# Fitting a minibinder to the helical face of a phasin

How can a small protein hold on to a helical surface that is mostly hydrocarbon, yet dotted with hydroxyl groups and charges? Leucine, methionine and alanine offer nonpolar surface to cover, while a polar group that loses its water usually needs another partner. This is the problem posed by a site on the phasin domain-containing protein of Pseudoroseomonas aestuarii.

Target sequence: MLNVPWQTSYRTMLEAQKIMGEAFIRELDVLGAAQTGYGKGLEDMLSCRRPQDLPAAYASLMTVLLEAMARHAEVSAAYASRLRQCCGTLAETRARN

Starting minibinder: MSKLEELIALIREFMREEEEEEDDDGNPDERWAGDIRRVLRAQKAALQVIELAYRMSDDPEEVAEIVRVVYEEFPKFARRIKRRARRDA

The two are predicted to dock like this:
């Protein structure tokens, strides 16, 4: 008997922590890219010479925000799925016991 | 999914309506002020749709799809605003 119930729960918990740590690192990458894009967008906005250019420049800056939100939502969905699989397997095992 | 498709159609319709709204079209000096208002309204609508997606859905993949569509539709609107700015130059 190499596996005891508490060891299985502990390993599942460690796997969940690993998934959450990977998600955190991925979210930091999303944030970093967003900060870089925001900086470029802000520089473009500050480079506007005519008021006619401001609406388009602001809209471009908003596109950076929306891209960051889309990337965040994708990361959240991917890692929520992995966490569901990880924790759902544990819940199914406990229900059968 | 039909709920998702309805929301997508609604945001697309809203973005088109804001693009076609003319409130100083004949005066280039005032057009940029109108374009700012249109961008701010489109931003508000985009953020409200995203907020609604998070509030109404407990499926992260559905939320991600809605946010992705908003991100795809907003640049189309932004490019049209950019074209108008070049014509006013």
């Amino acid at each position: 008997m190499l596996n005891v119930p508490w060891q299985t729960s502990y390993r599942t918990m460690l796997e969940a922590q690993k998934i959450m740590g990977e998600a955190f690192i991925r979210e930091l990458d999303v944030l970093g890219a967003a900060q870089t894009g925001y900086g470029k967008g802000l520089e473009d906005m500050l480079s506007c010479r005519r008021p006619q250019d401001l609406p388009a420049a602001y809209a471009s800056l908003m596109t950076v925000l929306l891209e960051a939100m889309a990337r965040h939502a994708e990361v959240s969905a991917a890692y929520a799925s992995r966490l569901r699989q990880c924790c759902g397997t544990l819940a199914e095992t406990r229900a059968r016991n | 999914m039909s709920k998702l498709e309805e929301l997508i159609a609604l945001i697309r319709e809203f973005m088109r309506e804001e693009e076609e709204e003319e409130d100083d079209d004949g005066n280039p000096d005032e057009r940029w002020a109108g374009d700012i208002r249109r961008v701010l309204r489109a931003q508000k609508a985009a953020l409200q749709v995203i907020e609604l997606a998070y509030r109404m859905s407990d499926d992260p993949e559905e939320v991600a799809e809605i946010v992705r569509v908003v991100y795809e539709e907003f640049p189309k609107f932004a490019r049209r605003i950019k074209r108008r700015a070049r014509r006013d130059a």

The 89-residue binder meets the target with its second and third helices. All structures and outcomes here come from computation, with each mutant judged by its predicted interface and not by a measured affinity. Every substitution is made in the current lead, which at first is the starting design.

## L47A

Q: What happens when the binder's Leu47, in helix 2, shrinks to alanine?

A: The mutant is predicted to bind far more weakly and is set aside. Leu47 rests against the target's Met69, whereas alanine makes no stable contact with the target. The likely lesson is that this position needs a side chain long enough to reach the methionine and shield it from water.

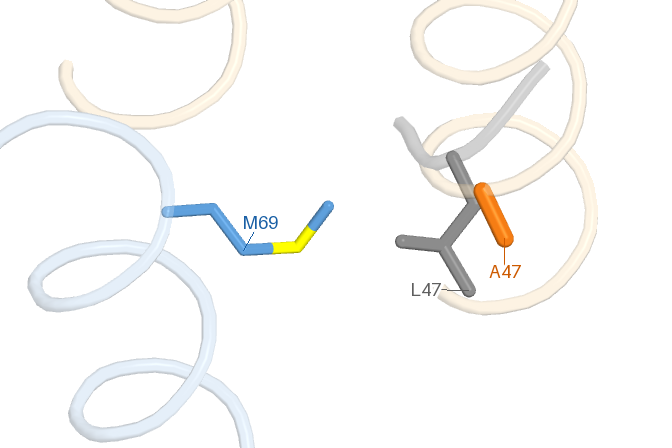
L47A beside the target's Met69, with the old side chain in gray, the new one in orange and target residues in blue. The close-ups each come from a single predicted structure, whose polar contacts are dashed; only those that persist from model to model count as bonds in the text.

## V39I + K82R

Q: How does the binder fare with isoleucine for Val39 in helix 2 and arginine for Lys82 in helix 3?

A: By the model, it is much less likely to bind, so the starting design stays. Val39 lies against the target's Pro55, Tyr58 and Ala59, and Lys82 against its Ala56. Both substitutions preserve chemical character, yet the mutant cannot be placed on the target with confidence. There are no reliable new contacts to interpret, and neither substitution can be singled out.

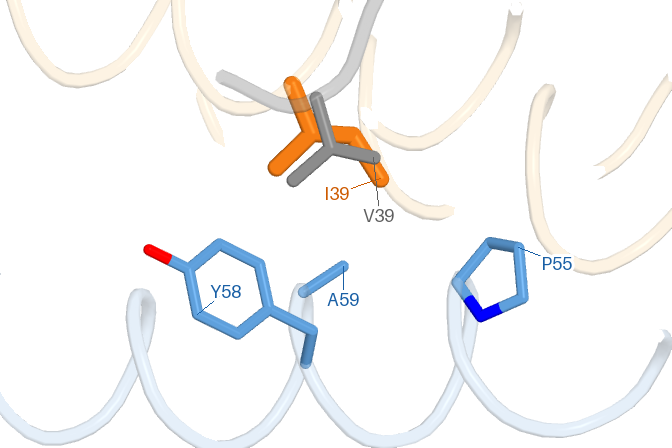
V39I with the target's Pro55, Tyr58 and Ala59.

## I36V

Q: What follows from trimming one carbon off Ile36 in the binder's helix 2?

A: Predicted binding weakens, and the substitution is dropped. Ile36 covers the target's Leu54 and Pro55, but valine only grazes Pro55. The binder's Leu40 also loses contact with the target's Tyr58. Valine is probably too short to fill this nonpolar patch.

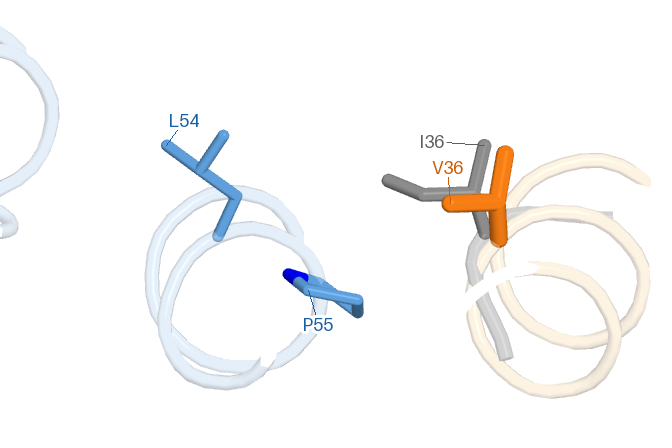
I36V with the target's Leu54 and Pro55.

## L40D + Y71R

Q: What if the binder takes on two charges, aspartate for Leu40 in helix 2 and arginine for Tyr71 in helix 3?

A: This mutant is predicted to bind more tightly and becomes the current lead. Leu40 leans on the target's Tyr58, whereas Asp40 forms a hydrogen bond with it. Tyr71 lies across the target's Leu66, Glu67 and Ala70. Arg71 keeps the latter two and makes a salt bridge with Glu67.

The binder also shifts. Its Ile36 now meets the target's Tyr58, Val39 meets Met62 and Leu47 meets Leu66. Meanwhile its Val39 leaves Pro55, and its Gln43 gives up both packing and a hydrogen bond with Tyr58. Matching charges to polar partners plausibly helps, but the gain cannot be divided between the substitutions.

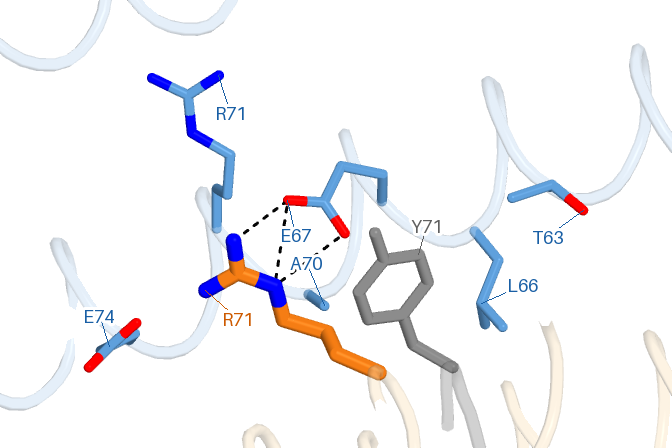
The binder's Y71R with the target's Thr63, Leu66, Glu67, Ala70, Arg71 and Glu74.

## D58Y

Q: How does tyrosine compare with the binder's Asp58, in the loop before helix 3?

A: The model makes this mutant less likely to bind, and the current lead stands. Asp58 has a backbone-mediated hydrogen bond with the target's Arg84, which tyrosine merely brushes. Along helix 3, the binder's Val67 takes over from Ala64 in touching the target's Glu74. Losing the hydrogen bond, and perhaps a negative charge near the arginine, may explain the decline.

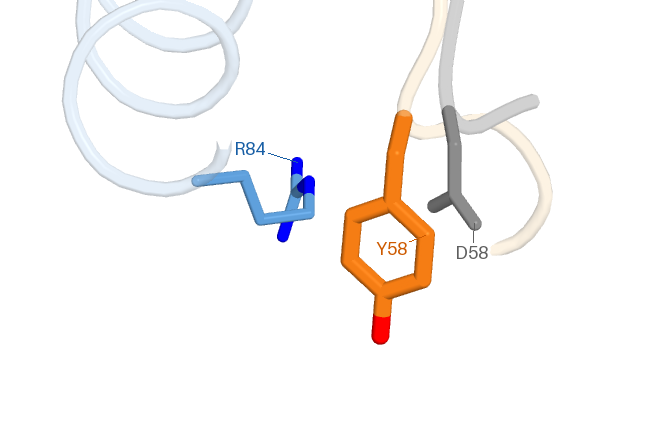
The binder's D58Y with the target's Arg84.

## Q43D + F74T

Q: What comes of replacing the binder's Gln43 in helix 2 with aspartate and its Phe74 in helix 3 with threonine?

A: The pair is predicted to bind more weakly and is not kept. Asp43 touches the target's Met62, as glutamine does. Phe74 spans the target's Met62, Thr63 and Leu66, but threonine reaches only Leu66. The binder shifts, and although some contacts form elsewhere, its Ala46 and Leu47 both come away from Leu66. Removing a broad ring and placing a charge beside methionine could each be costly, and this mutant cannot separate them.

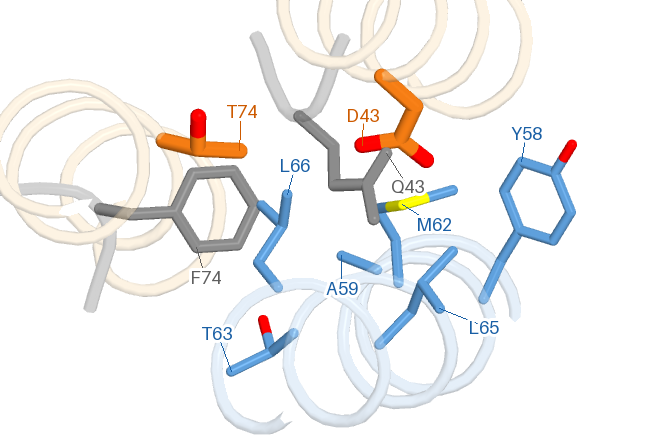
Q43D + F74T with the target's Tyr58, Ala59, Met62, Thr63, Leu65 and Leu66.

## P75V

Q: What does valine do in place of Pro75, within the binder's helix 3?

A: It makes the binder more likely to bind, by the model, and this mutant is now the current lead. Local contacts do not explain the gain, since both residues just skim the target's Thr63. Elsewhere, the binder's Ile50 and Val67 gain the target's Met69, and its Ala64 gains Ala73, while contacts with the target's Met62, Leu66 and Ala70 are lost from helix 2. Proline lacks the backbone NH needed for helical hydrogen bonding, so valine may let the helix settle differently.

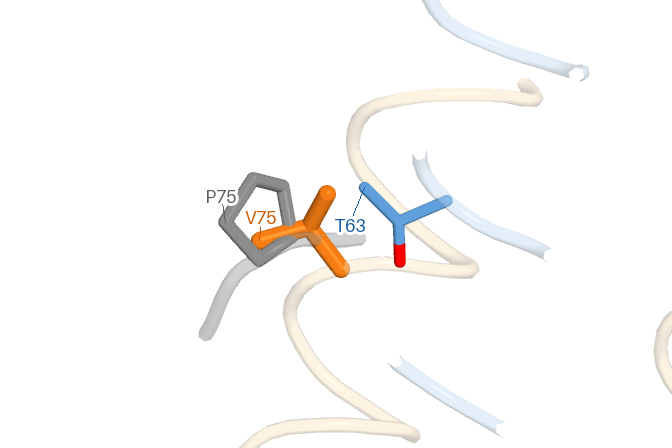
P75V with the target's Thr63.

## Q43A

Q: What is the effect of cutting Gln43, in the binder's helix 2, back to alanine?

A: Predicted binding is about the same, so the current lead remains. Glutamine touches the target's Met62 and Leu66, and alanine retains Met62. The binder's Asp40 also gains packing against the target's Tyr58. The glutamine amide appears dispensable here.

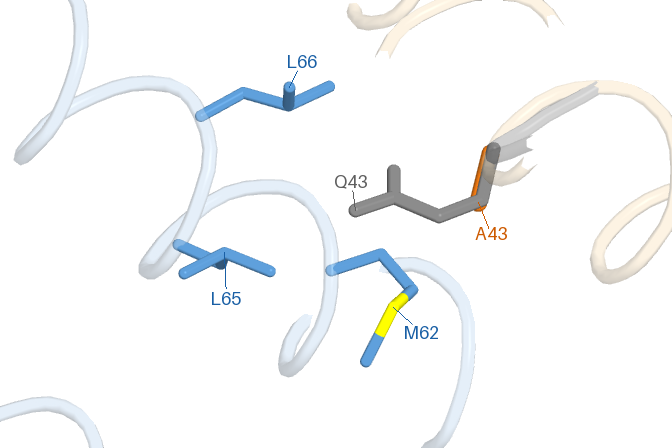
Q43A with the target's Met62, Leu65 and Leu66.

## I36M + K82R

Q: How does the binder respond to methionine for Ile36 in helix 2 together with arginine for Lys82 in helix 3?

A: It is about as likely to bind as before, by the model, and neither substitution is adopted. Met36 covers the target's Leu54, Pro55 and Tyr58 just as isoleucine does. Arg82 reproduces lysine's contact with the target's Ala56 and its hydrogen bond to Ser60. Taken with I36V, this suggests that reach matters more than branching at position 36.

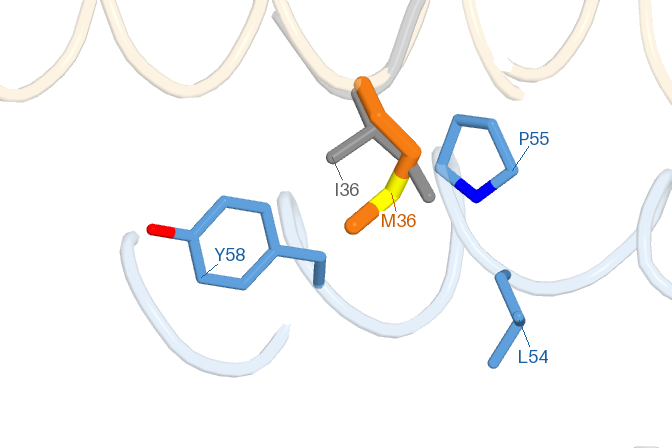
I36M with the target's Leu54, Pro55 and Tyr58.

## A78E

Q: What if Ala78, in the binder's helix 3, becomes glutamate?

A: The prediction hardly moves, and alanine stays. Ala78 is only just in touch with the target's Ala59 and Thr63. Glutamate settles against Ala59 and Ser60 and hydrogen bonds to Ser60 and Thr63, while the binder's Lys82 leaves the target's Ala56. The new bonds may simply repay the cost of taking water away from a carboxylate.

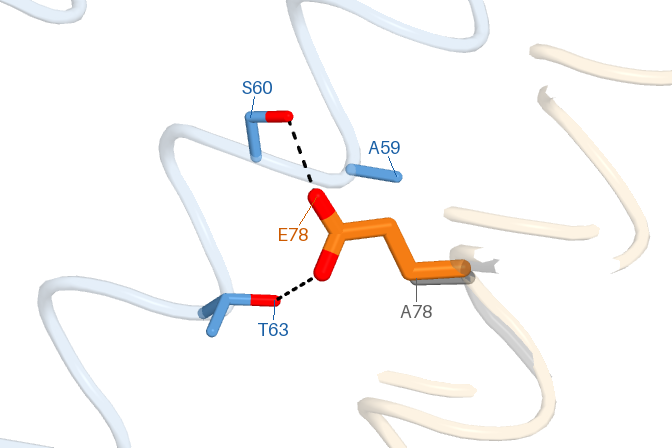
A78E with the target's Ala59, Ser60 and Thr63.

## A78G

Q: And what if the binder's Ala78 becomes glycine?

A: Binding is again predicted to be much the same, leaving the current lead in place. Glycine keeps a faint contact with the target's Ala59 but none with Thr63. The binder's Lys82 loses its hydrogen bond to the target's Ser60, while its Gln43 gains one to the backbone of Met62. With both glycine and glutamate tolerated, position 78 seems to carry little of the interface.

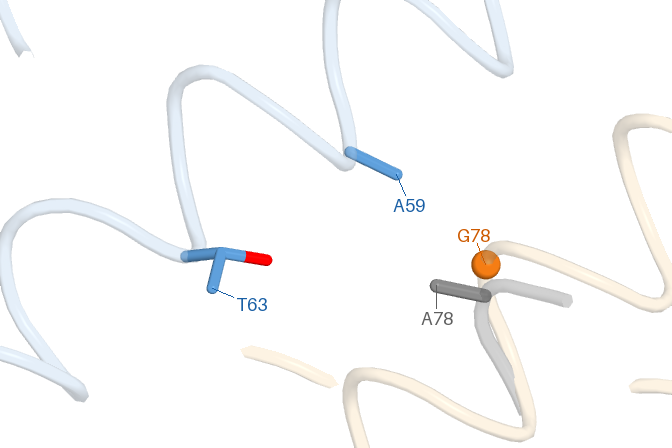
A78G with the target's Ala59 and Thr63.

## I66A

Q: What happens when Ile66, in the binder's helix 3, is shortened to alanine?

A: The model finds this mutant about as likely to bind, and it is not carried forward. Neither side chain makes lasting contact with the target, which probably explains the indifference.

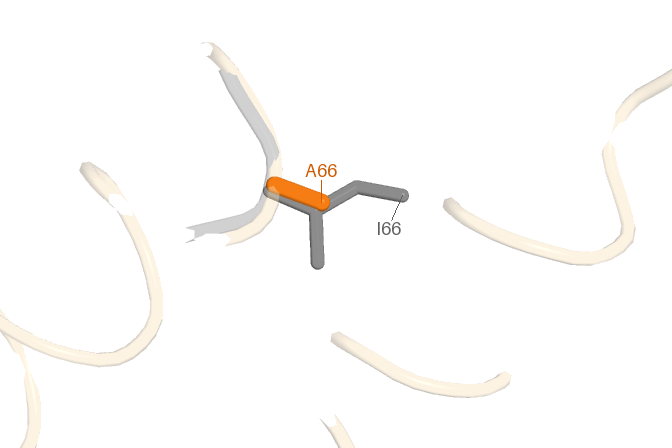
The binder's I66A, with no target residue near enough to be drawn.

## D35N + A78E

Q: How does asparagine for the binder's Asp35, in helix 2, combine with glutamate for Ala78?

A: Predicted binding is essentially unchanged, as is the current lead. Asn35 rests on the target's Pro55 as aspartate does, and Glu78 again hydrogen bonds to the target's Ser60 and Thr63. Since A78E alone is neutral too, the charge at position 35 appears unimportant, as one might expect against a proline ring.

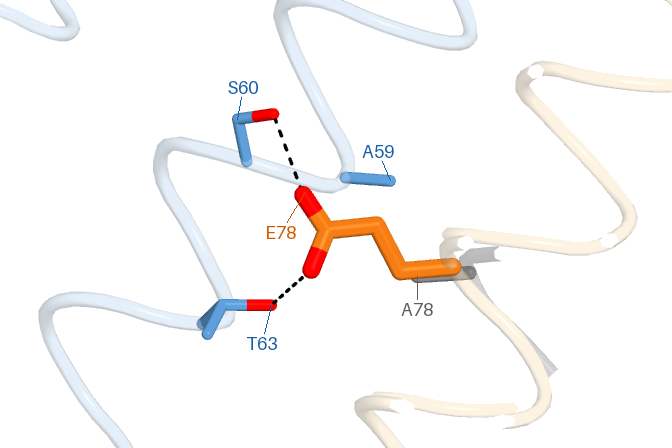
A78E, from the D35N + A78E mutant, with the target's Ala59, Ser60 and Thr63.

## L47F

Q: What does phenylalanine do in place of the binder's Leu47?

A: It is predicted to bind about as tightly, so leucine is retained. The ring keeps leucine's contact with the target's Met69 and extends to Leu65 and Leu66. Alongside L47A, this suggests that the position needs nonpolar bulk, but that leucine already supplies enough.

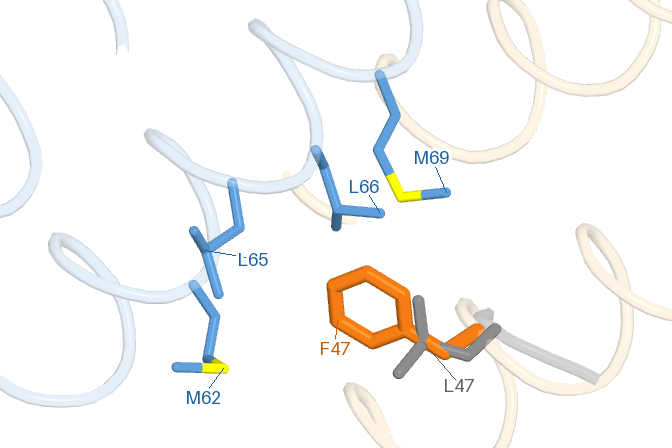
L47F with the target's Met62, Leu65, Leu66 and Met69.

## V39I

Q: How does isoleucine for the binder's Val39 fare on its own?

A: The modelled likelihood of binding holds steady, and valine stays. Isoleucine adds the target's Pro55 and Met62 to valine's Tyr58 and Ala59, while the binder's Ile81 loses Pro55. Both halves of V39I + K82R have now been tolerated in other mutants. The earlier loss may reflect the combination or the starting design's different pose.

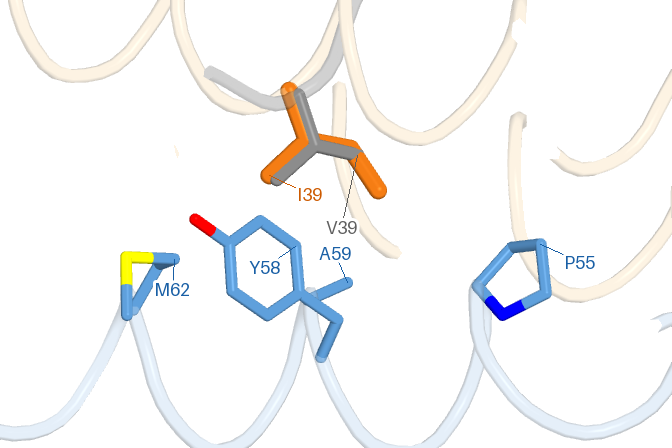
V39I with the target's Pro55, Tyr58, Ala59 and Met62.

## Q43A + L47F

Q: What results from pairing alanine for Gln43 with phenylalanine for Leu47, a turn apart on the binder's helix 2?

A: The mutant is predicted to bind about as well as the current lead, which stays. Ala43 keeps the target's Met62 and gives up Leu66. Phe47 spreads beyond Met69 to the target's Met62, Leu65 and Leu66, apparently using the vacated space. As with each substitution alone, the rearranged packing brings no clear advantage.

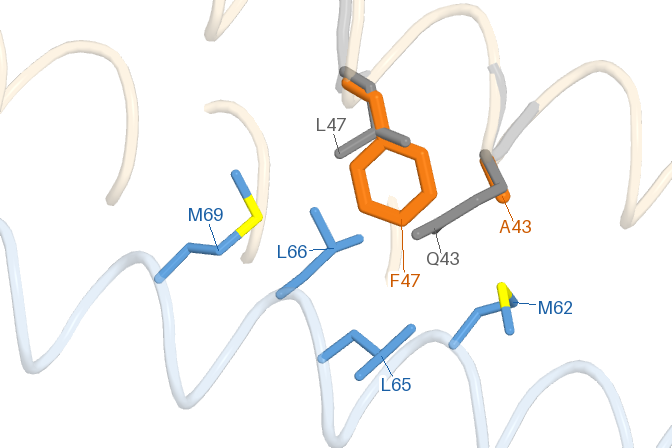
Q43A + L47F with the target's Met62, Leu65, Leu66 and Met69.

## What this target wants from a binder

The best design overall carries L40D + Y71R + P75V. It is predicted to bind far more tightly than the starting design, and its interface is modelled with confidence.

Final sequence: MSKLEELIALIREFMREEEEEEDDDGNPDERWAGDIRRVDRAQKAALQVIELAYRMSDDPEEVAEIVRVVREEFVKFARRIKRRARRDA

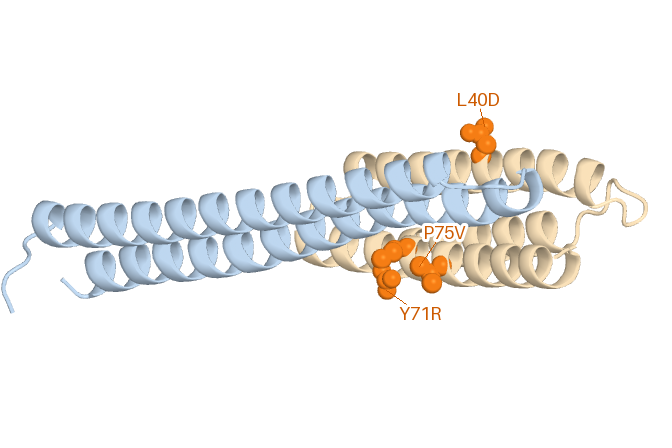
The final complex, with the target in pale blue, the binder in pale orange and side chains that differ from the start as orange spheres.

The predictions favor nonpolar side chains with enough reach: isoleucine or methionine at binder position 36 for the target's Leu54, Pro55 and Tyr58, and leucine or phenylalanine at 47 for its Met69. The binder's Phe74 covers the middle of the site, though its role is tested only in a pair.

Around that packing, they favor the binder's Asp40 facing the target's Tyr58 together with its Arg71 near Glu67, Asp58 in the loop near the target's Arg84, and valine over proline at binder position 75. Binder positions 35, 66 and 78 tolerate the substitutions tried, and position 43 accepts alanine.

The changes to avoid, by the model, are shortening binder residues 36 or 47, putting tyrosine at 58, and making Q43D + F74T. V39I + K82R also calls for caution. Beyond that, extra contacts alone do not reliably improve predicted binding.